# A minibinder for a BLUF domain-containing protein

The target is a BLUF domain-containing protein from Flavobacteriaceae.

Target sequence: MKCVLYISKALKSFRTDDLKHLSTTSTINNQKKGISGYLYFENNCFLQYMEGEANIIDEMVDKISHDERHELLALIEKKDLTKRRFPDWGMKNIAELMFNNSTIETTIIQTMSIFGENHLNISKNTQDELFKLMDDLAKVSQKA

Starting binder sequence: HPMTKKERREVLTPKFKNLFGLHVAVADAARRQPPENGRLKRKLEGLADRHFESAAAVKARIN

Every structure and outcome here is computed, so each verdict rests on a prediction and none on an assay.

1. The first mutant carries Leu44Tyr and is compared with the starting binder, which serves as the reference until something improves on it. Leu44, in the binder's second helix, rests against target Phe115 and Leu120. Predicted binding is judged far worse, and the swap is dropped. The mutant has no reliable placement on the target. A plausible inference is that this hydrophobic spot suits leucine and cannot accommodate a longer, rigid ring with a polar tip.

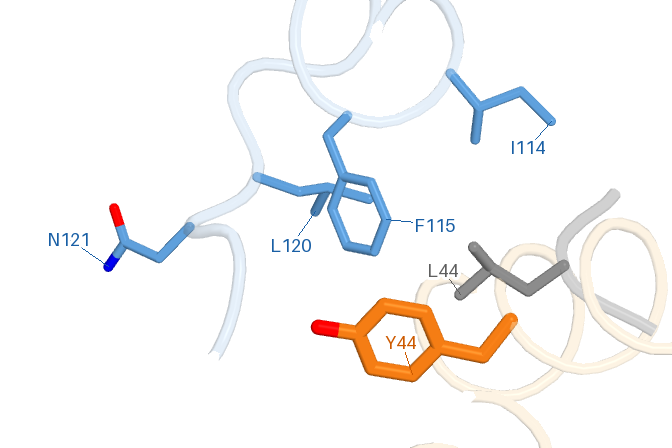
Leu44Tyr near target Ile114, Phe115, Leu120 and Asn121, with the old side chain gray, the new one orange and target residues blue. These views use one predicted model apiece and draw its polar contacts as dashes; the discussion ignores those that don't recur across predictions.

2. Lys43Val replaces a second-helix lysine that only grazes target Asn118. This mutant is predicted to bind worse, so the reference stands. Its position on the target is uncertain, and so slight an original contact does little to explain the loss. Valine may be too short to offer anything in return.

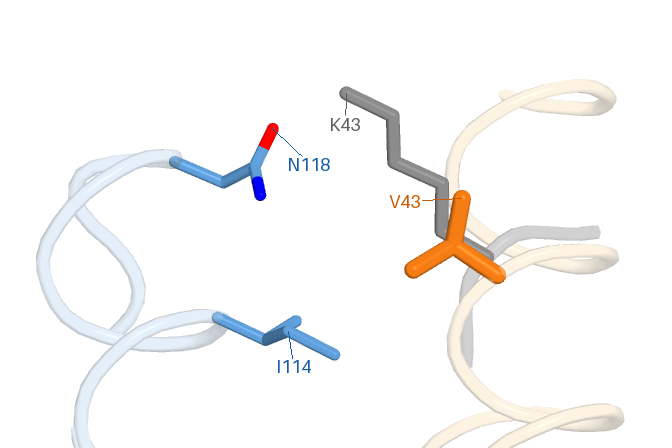
Lys43Val beside target Ile114 and Asn118.

3. Lys15Ala and Lys43Ile come together. Lys15, in the binder's first helix, leans on target Ile104, while Lys43 brushes target Asn118. If both swaps are made, the binder is expected to bind far better, and this mutant becomes the reference. Ala15 sits against target Asp136 and Ile43 reaches target Ile114, although binder Asn18 loses a hydrogen bond to the backbone of target Lys132 and binder Ala29 eases away from target Phe115. Isoleucine, one carbon larger than valine, may supply useful hydrophobic contact, but the credit belongs to the pair.

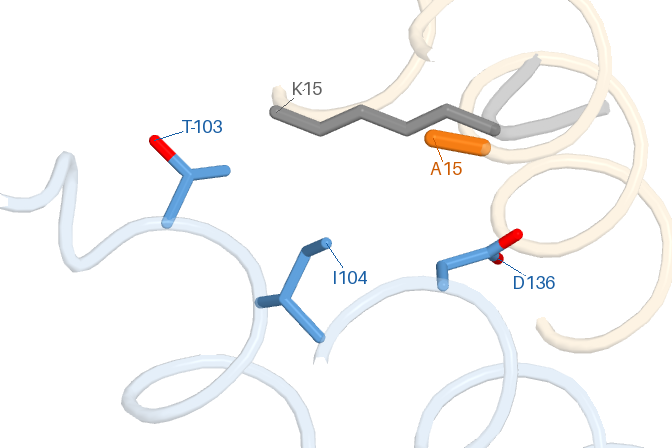
Lys15Ala among target Thr103, Ile104 and Asp136.

4. Ile43His, Leu47Gln and Arg50Ser all alter the second helix. Ile43 touches target Ile114, Leu47 spans target Gln110, Thr111, Ile114 and Phe115, and Arg50 skims target Gln110 and Ile114. The computed effect on binding is strongly unfavorable, and none is kept. His43 still meets Ile114 and Ser50 stays marginal, but Gln47 retains only Gln110 and Ile114. Target Phe115 also trades contact with binder Val26 for Ala29. Putting polar groups on a greasy patch is a likely cost, though no swap is isolated.

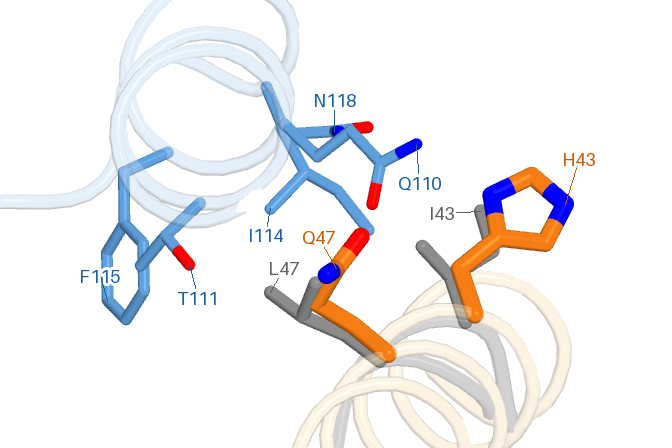
Leu47Gln and Ile43His with target Gln110, Thr111, Ile114, Phe115 and Asn118.

5. Pro14Gly, Leu22Tyr and Ala25Val change the first helix. Leu22 lies against target Glu129 and Leu130. Pro14 has only glancing contact with target Asp136 and Lys139, as does Ala25 with target Asn125, Thr126 and Glu129. On the predictions, this set is a large loss for binding, and the reference is unchanged. No dependable complex emerges. Larger side chains at 22 and 25 may crowd the facing target helix, and glycine may loosen the binder's own.

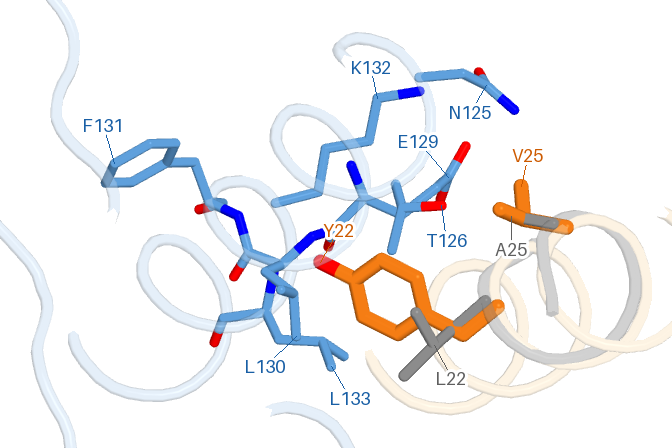
Leu22Tyr and Ala25Val, overlaid on the reference pose, near target Asn125, Thr126, Glu129, Leu130 and Leu133.

6. The next mutant combines Leu19Phe, Val26Phe and Arg50Lys. Leu19 contacts target Thr107 and Leu133, Val26 contacts target Phe115, and Arg50 lies at the fringe of target Gln110 and Ile114. Against the reference, its predicted binding is judged far worse, and it is set aside. The binder finds no settled position. Both phenylalanines preserve hydrophobic character, so their bulk is a reasonable suspect, though the arginine swap cannot be excluded.

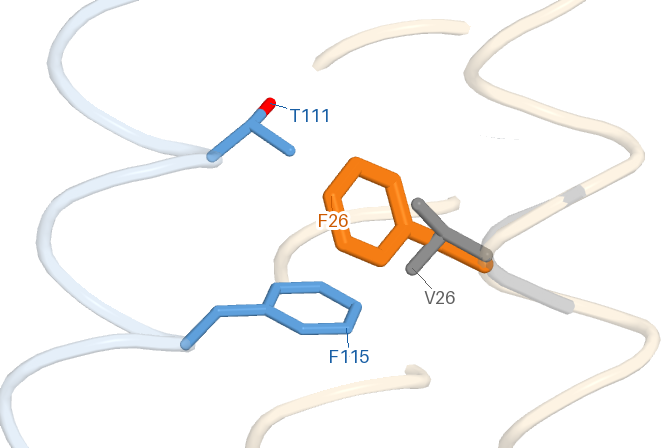
Val26Phe, overlaid on the reference pose, beside target Thr111 and Phe115.

7. His51Lys replaces a second-helix histidine that touches target Thr107 and Thr111 and hydrogen-bonds to the latter. The mutant is predicted to bind far worse and is not adopted. Lys51 keeps the Thr107 contact but leaves Thr111, bonding to target Gln110 instead, while binder Val26 loses target Phe115. Hydrogen bonds are evidently not interchangeable: a neutral side chain that pairs with the Thr111 hydroxyl seems to suit this site better than a long, charged one.

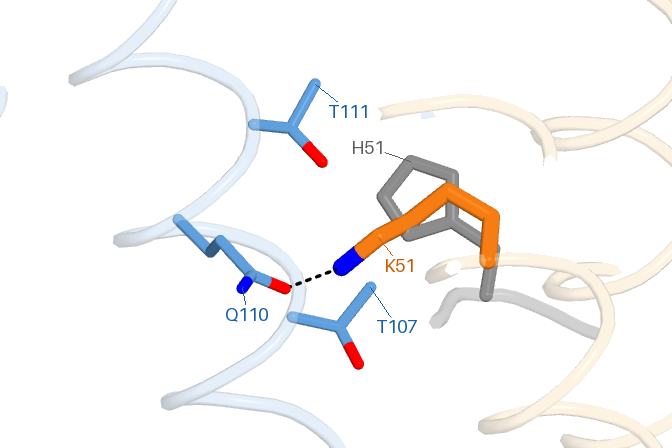
His51Lys with target Thr107, Gln110 and Thr111.

8. Glu7Leu, Asn18Arg and Leu44Ile touch both binder helices. Glu7 forms a salt bridge with target Lys143, Asn18 lies along target Lys132 and hydrogen-bonds to target Asp136, and Leu44 meets target Phe115 and Leu120. With these swaps, binding is expected to be far weaker, so the reference stays. The complex is too uncertain to show new contacts. Leucine cannot form the salt bridge, arginine brings a long cation beside Lys132, and isoleucine branches closer to the backbone than leucine; any of these could contribute.

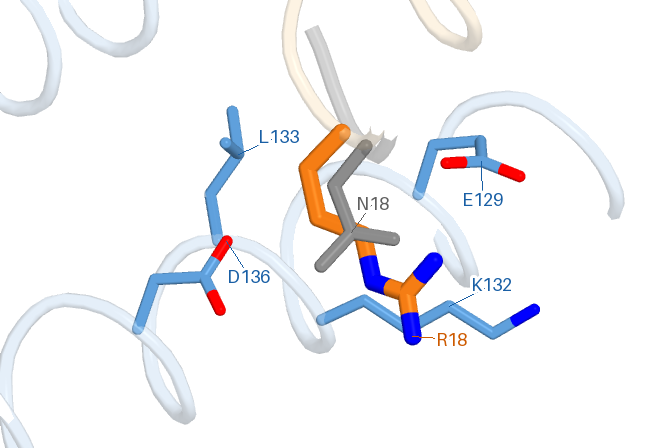
Asn18Arg among target Glu129, Lys132, Leu133 and Asp136.

9. Ala15Ile enlarges a first-helix residue that touches target Asp136. Its computed effect on binding is favorable, and the mutant becomes the reference. Ile15 keeps that contact and also reaches target Ile104. The likely reason is that a larger nonpolar side chain covers hydrophobic surface beyond alanine's reach, without bringing the charge of the original lysine.

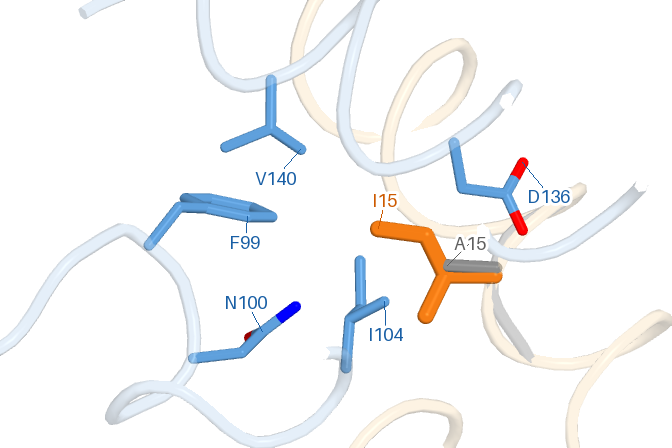
Ala15Ile near target Phe99, Ile104, Asp136 and Val140.

10. Ile15Tyr puts an aromatic ring where isoleucine bridges target Ile104 and Asp136. By prediction, the swap makes little difference to binding, and Ile15 is retained. Tyr15 keeps both contacts, adds target Leu133 and hydrogen-bonds to target Thr103. Binder Asn18 regains its bond to the backbone of target Lys132 and binder Ala29 meets target Phe115, but Asn18 loses target Leu133 and binder Leu19 loses target Thr107. The site apparently has room for a ring, with gains and losses that may cancel.

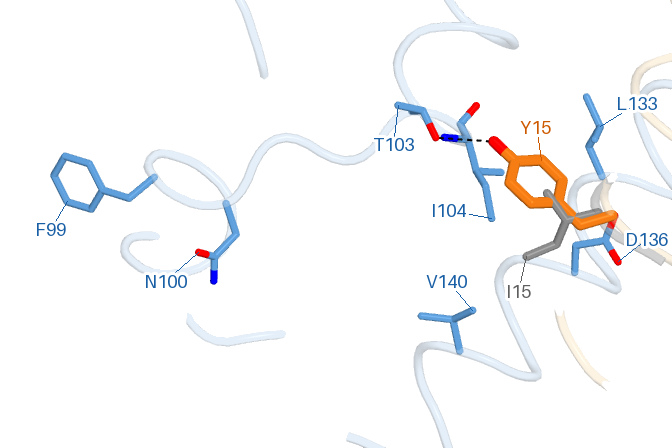
Ile15Tyr near target Thr103, Ile104, Leu133 and Asp136.

11. Leu22His and Ile43Trp change one residue in each helix. Leu22 nestles against target Glu129 and Leu130, and Ile43 against target Ile114. Modelled binding is judged far worse than that of the reference, and both are discarded. The mutant cannot be placed with confidence. Histidine may be too polar beside Leu130, or tryptophan too bulky beside Ile114, and the pair does not tell these explanations apart.

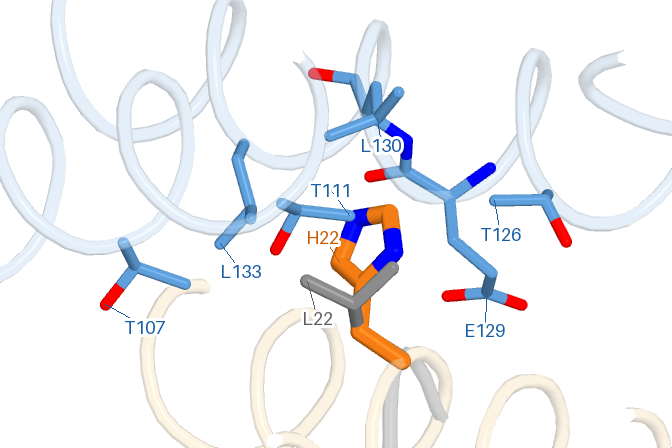
Leu22His, overlaid on the reference pose, among target Thr111, Glu129, Leu130 and Leu133.

12. Leu19Gly and Leu40Tyr replace two interface leucines. Leu19 touches target Thr107 and Leu133, while Leu40, in the second helix, touches target Asn118 and Leu120. This mutant is predicted to bind far worse, leaving the reference in place. No convincing arrangement of the two proteins results. Glycine probably leaves a gap and weakens the first helix, while tyrosine may fit poorly against Leu120.

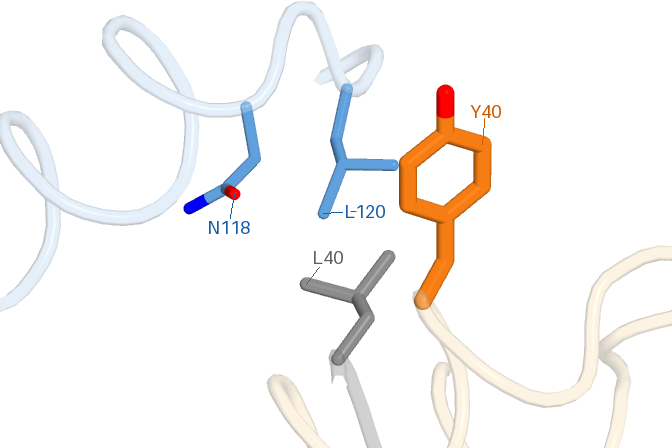
Leu40Tyr beside target Asn118 and Leu120.

13. Ile15Lys, Ala29Leu and His51Asn are made together. Ile15 contacts target Ile104 and Asp136, Ala29 just reaches target Phe115, and His51 both touches and hydrogen-bonds to target Thr111. If all three are made, binding is expected to fall sharply, so none goes forward. Yet Lys15 keeps both partners, Asn51 keeps the hydrogen bond, and binder Leu29 and Leu47 engage Phe115. The losses include the snug fit of residue 51 against Thr111 and the contacts of binder Val11, Asn18 and Val26 with target Lys143, Leu133 and Phe115, respectively. These shifts do not clearly explain so large a drop.

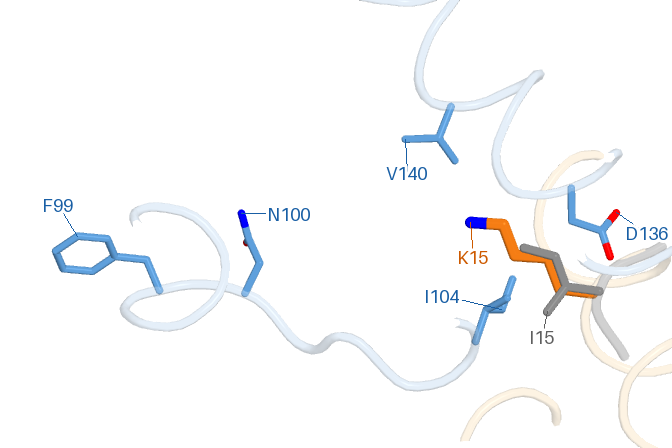
Ile15Lys near target Phe99, Ile104, Asp136 and Val140.

14. Ile15Ala, Ala29Ile and His51Gln alter the same positions, where Ile15 meets target Ile104 and Asp136, Ala29 grazes target Phe115, and His51 bonds to target Thr111. The predictions count this as a gain for binding, and the mutant becomes the reference. Ala15 touches only Asp136, Ile29 presses against Phe115, and Gln51 preserves the hydrogen bond. Binder Val11, Leu22 and Leu47 gain target Val140, Thr111 and Phe115, respectively, while binder Asn18 and Ala25 lose target Leu133 and Thr126. Since isoleucine outdid alanine at 15 when tested alone, the benefit plausibly comes from 29, 51 or the way the three fit together.

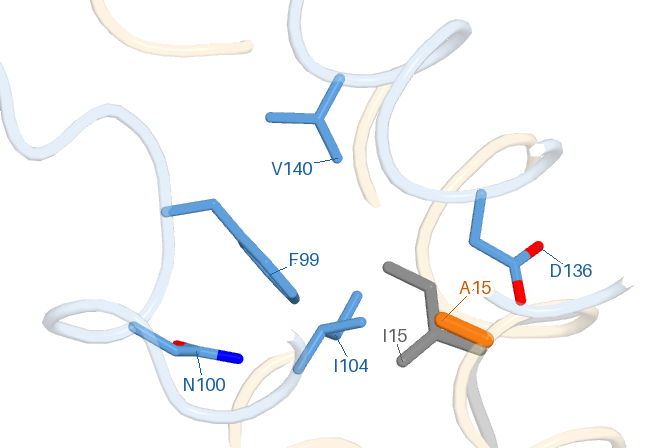
Ile15Ala near target Phe99, Ile104, Asp136 and Val140.

15. The next mutant carries Pro2Lys, Val26Thr and Leu40Met. Pro2 lies in a loop without lasting target contact, Val26 touches target Phe115, and Leu40 touches target Asn118 and Leu120. Its predicted binding is judged far worse, and the reference holds. Its docking is unresolved. Threonine resembles valine in shape but presents a hydroxyl to an aromatic ring, and methionine is more flexible than leucine, so either might weaken the hydrophobic fit.

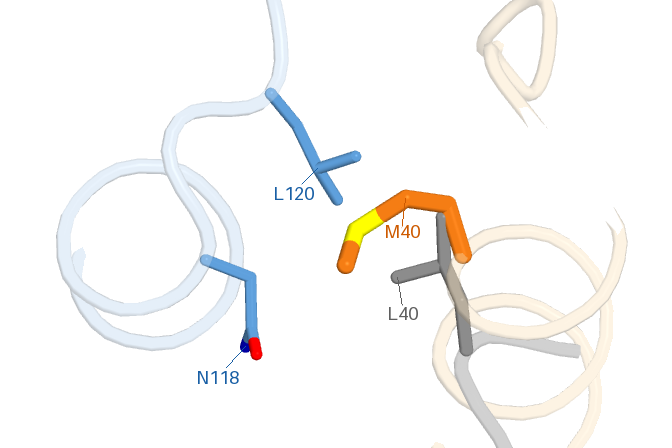
Leu40Met beside target Asn118 and Leu120.

16. Leu22Glu replaces the leucine that now lies among target Thr111, Glu129 and Leu130. The mutant is predicted to bind far worse and is rejected. It has no well-defined bound position. A carboxylate here would probably lose water against Leu130 and repel Glu129. Together with the mutants containing tyrosine and histidine at 22, this suggests a site that prefers an aliphatic side chain.

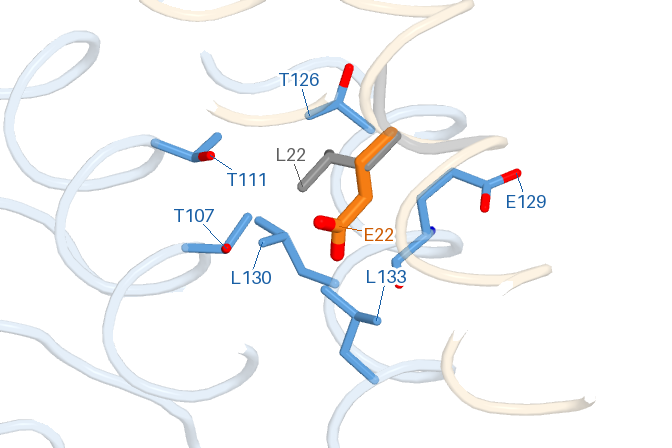
Leu22Glu, overlaid on the reference pose, among target Thr111, Glu129, Leu130 and Leu133.

17. Asn18Glu changes the residue that rests on target Lys132 and hydrogen-bonds to target Asp136. If it is made, binding is expected to be far poorer, so Asn18 stays. The modelled complex is unreliable. Glutamate lacks asparagine's hydrogen-bond donor, and its extra length may push a negative charge too near target Asp136 or Glu129.

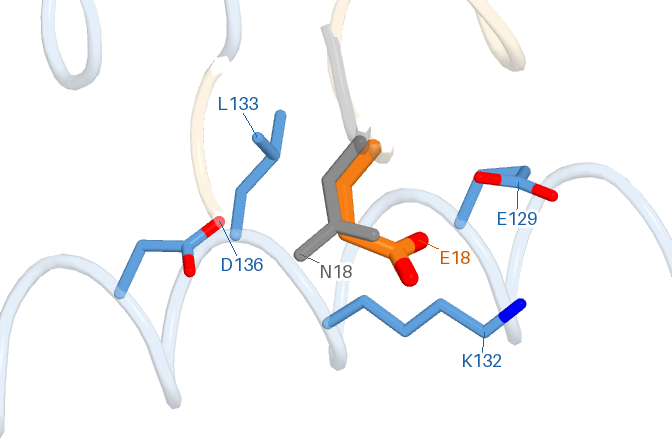
Asn18Glu, overlaid on the reference pose, among target Glu129, Lys132, Leu133 and Asp136.

18. Asn18Asp is paired with Ser54His. Asn18 touches target Lys132 and bonds to target Asp136, while Ser54, in the second helix, hydrogen-bonds to target Thr107. The computed effect on binding is roughly nil, and the reference is retained. Asp18 touches Lys132 and Asp136 but loses the hydrogen bond and sits near the like charges of target Glu129 and Asp136. His54 contacts target Thr103 and Thr107 and bonds to target Gln110. Either the shorter acid is better tolerated than glutamate, or histidine offsets its cost.

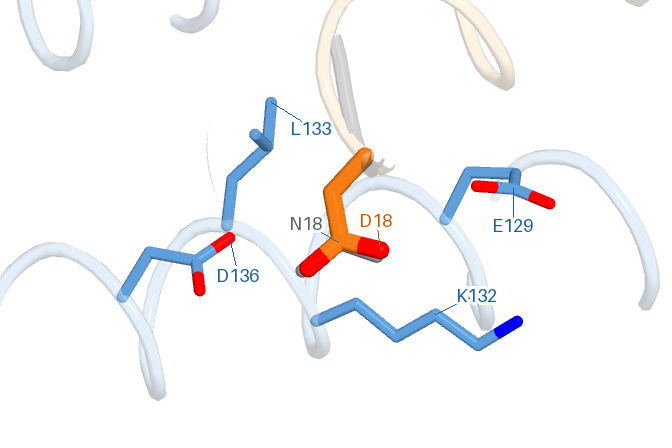
Asn18Asp among target Glu129, Lys132, Leu133 and Asp136.

The best design overall is mutant 14, which differs from the start by Lys15Ala, Ala29Ile, Lys43Ile and His51Gln. It is predicted to bind far better than the starting binder, with a confidently modelled interface.

Final binder sequence: HPMTKKERREVLTPAFKNLFGLHVAVADIARRQPPENGRLKRILEGLADRQFESAAAVKARIN

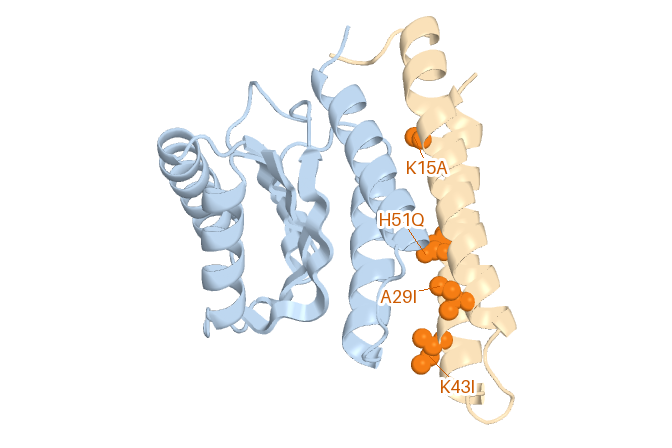
The final complex, with the target pale blue, the binder pale orange and the side chains that differ from the start as orange spheres.

Against this target, the predictions favor two helices presenting medium-sized aliphatic side chains. Binder Val26, Ile29, Leu44 and Leu47 gather around target Phe115, Ile43 and Leu47 cover target Ile114, and Leu40 and Leu44 meet target Leu120. Binder Leu19 and Leu22 extend this surface to target Thr107, Thr111, Leu130 and Leu133, with binder Val11 and Val58 at the margins. Binder position 15 is more forgiving, accepting alanine, isoleucine or tyrosine.

The favored polar contacts come from neutral side chains: binder Asn18 to target Asp136, Gln51 to target Thr111, and Ser54 to target Thr107. The clearest things to avoid in the binder, each tested alone, are tyrosine at 44, glutamate at 18 or 22, lysine at 51 and, less severely, valine at 43. Rings at 19, 22, 26, 40 or 43, and polar replacements at 26 or 47, also look unfavorable, although that evidence comes only from combined swaps.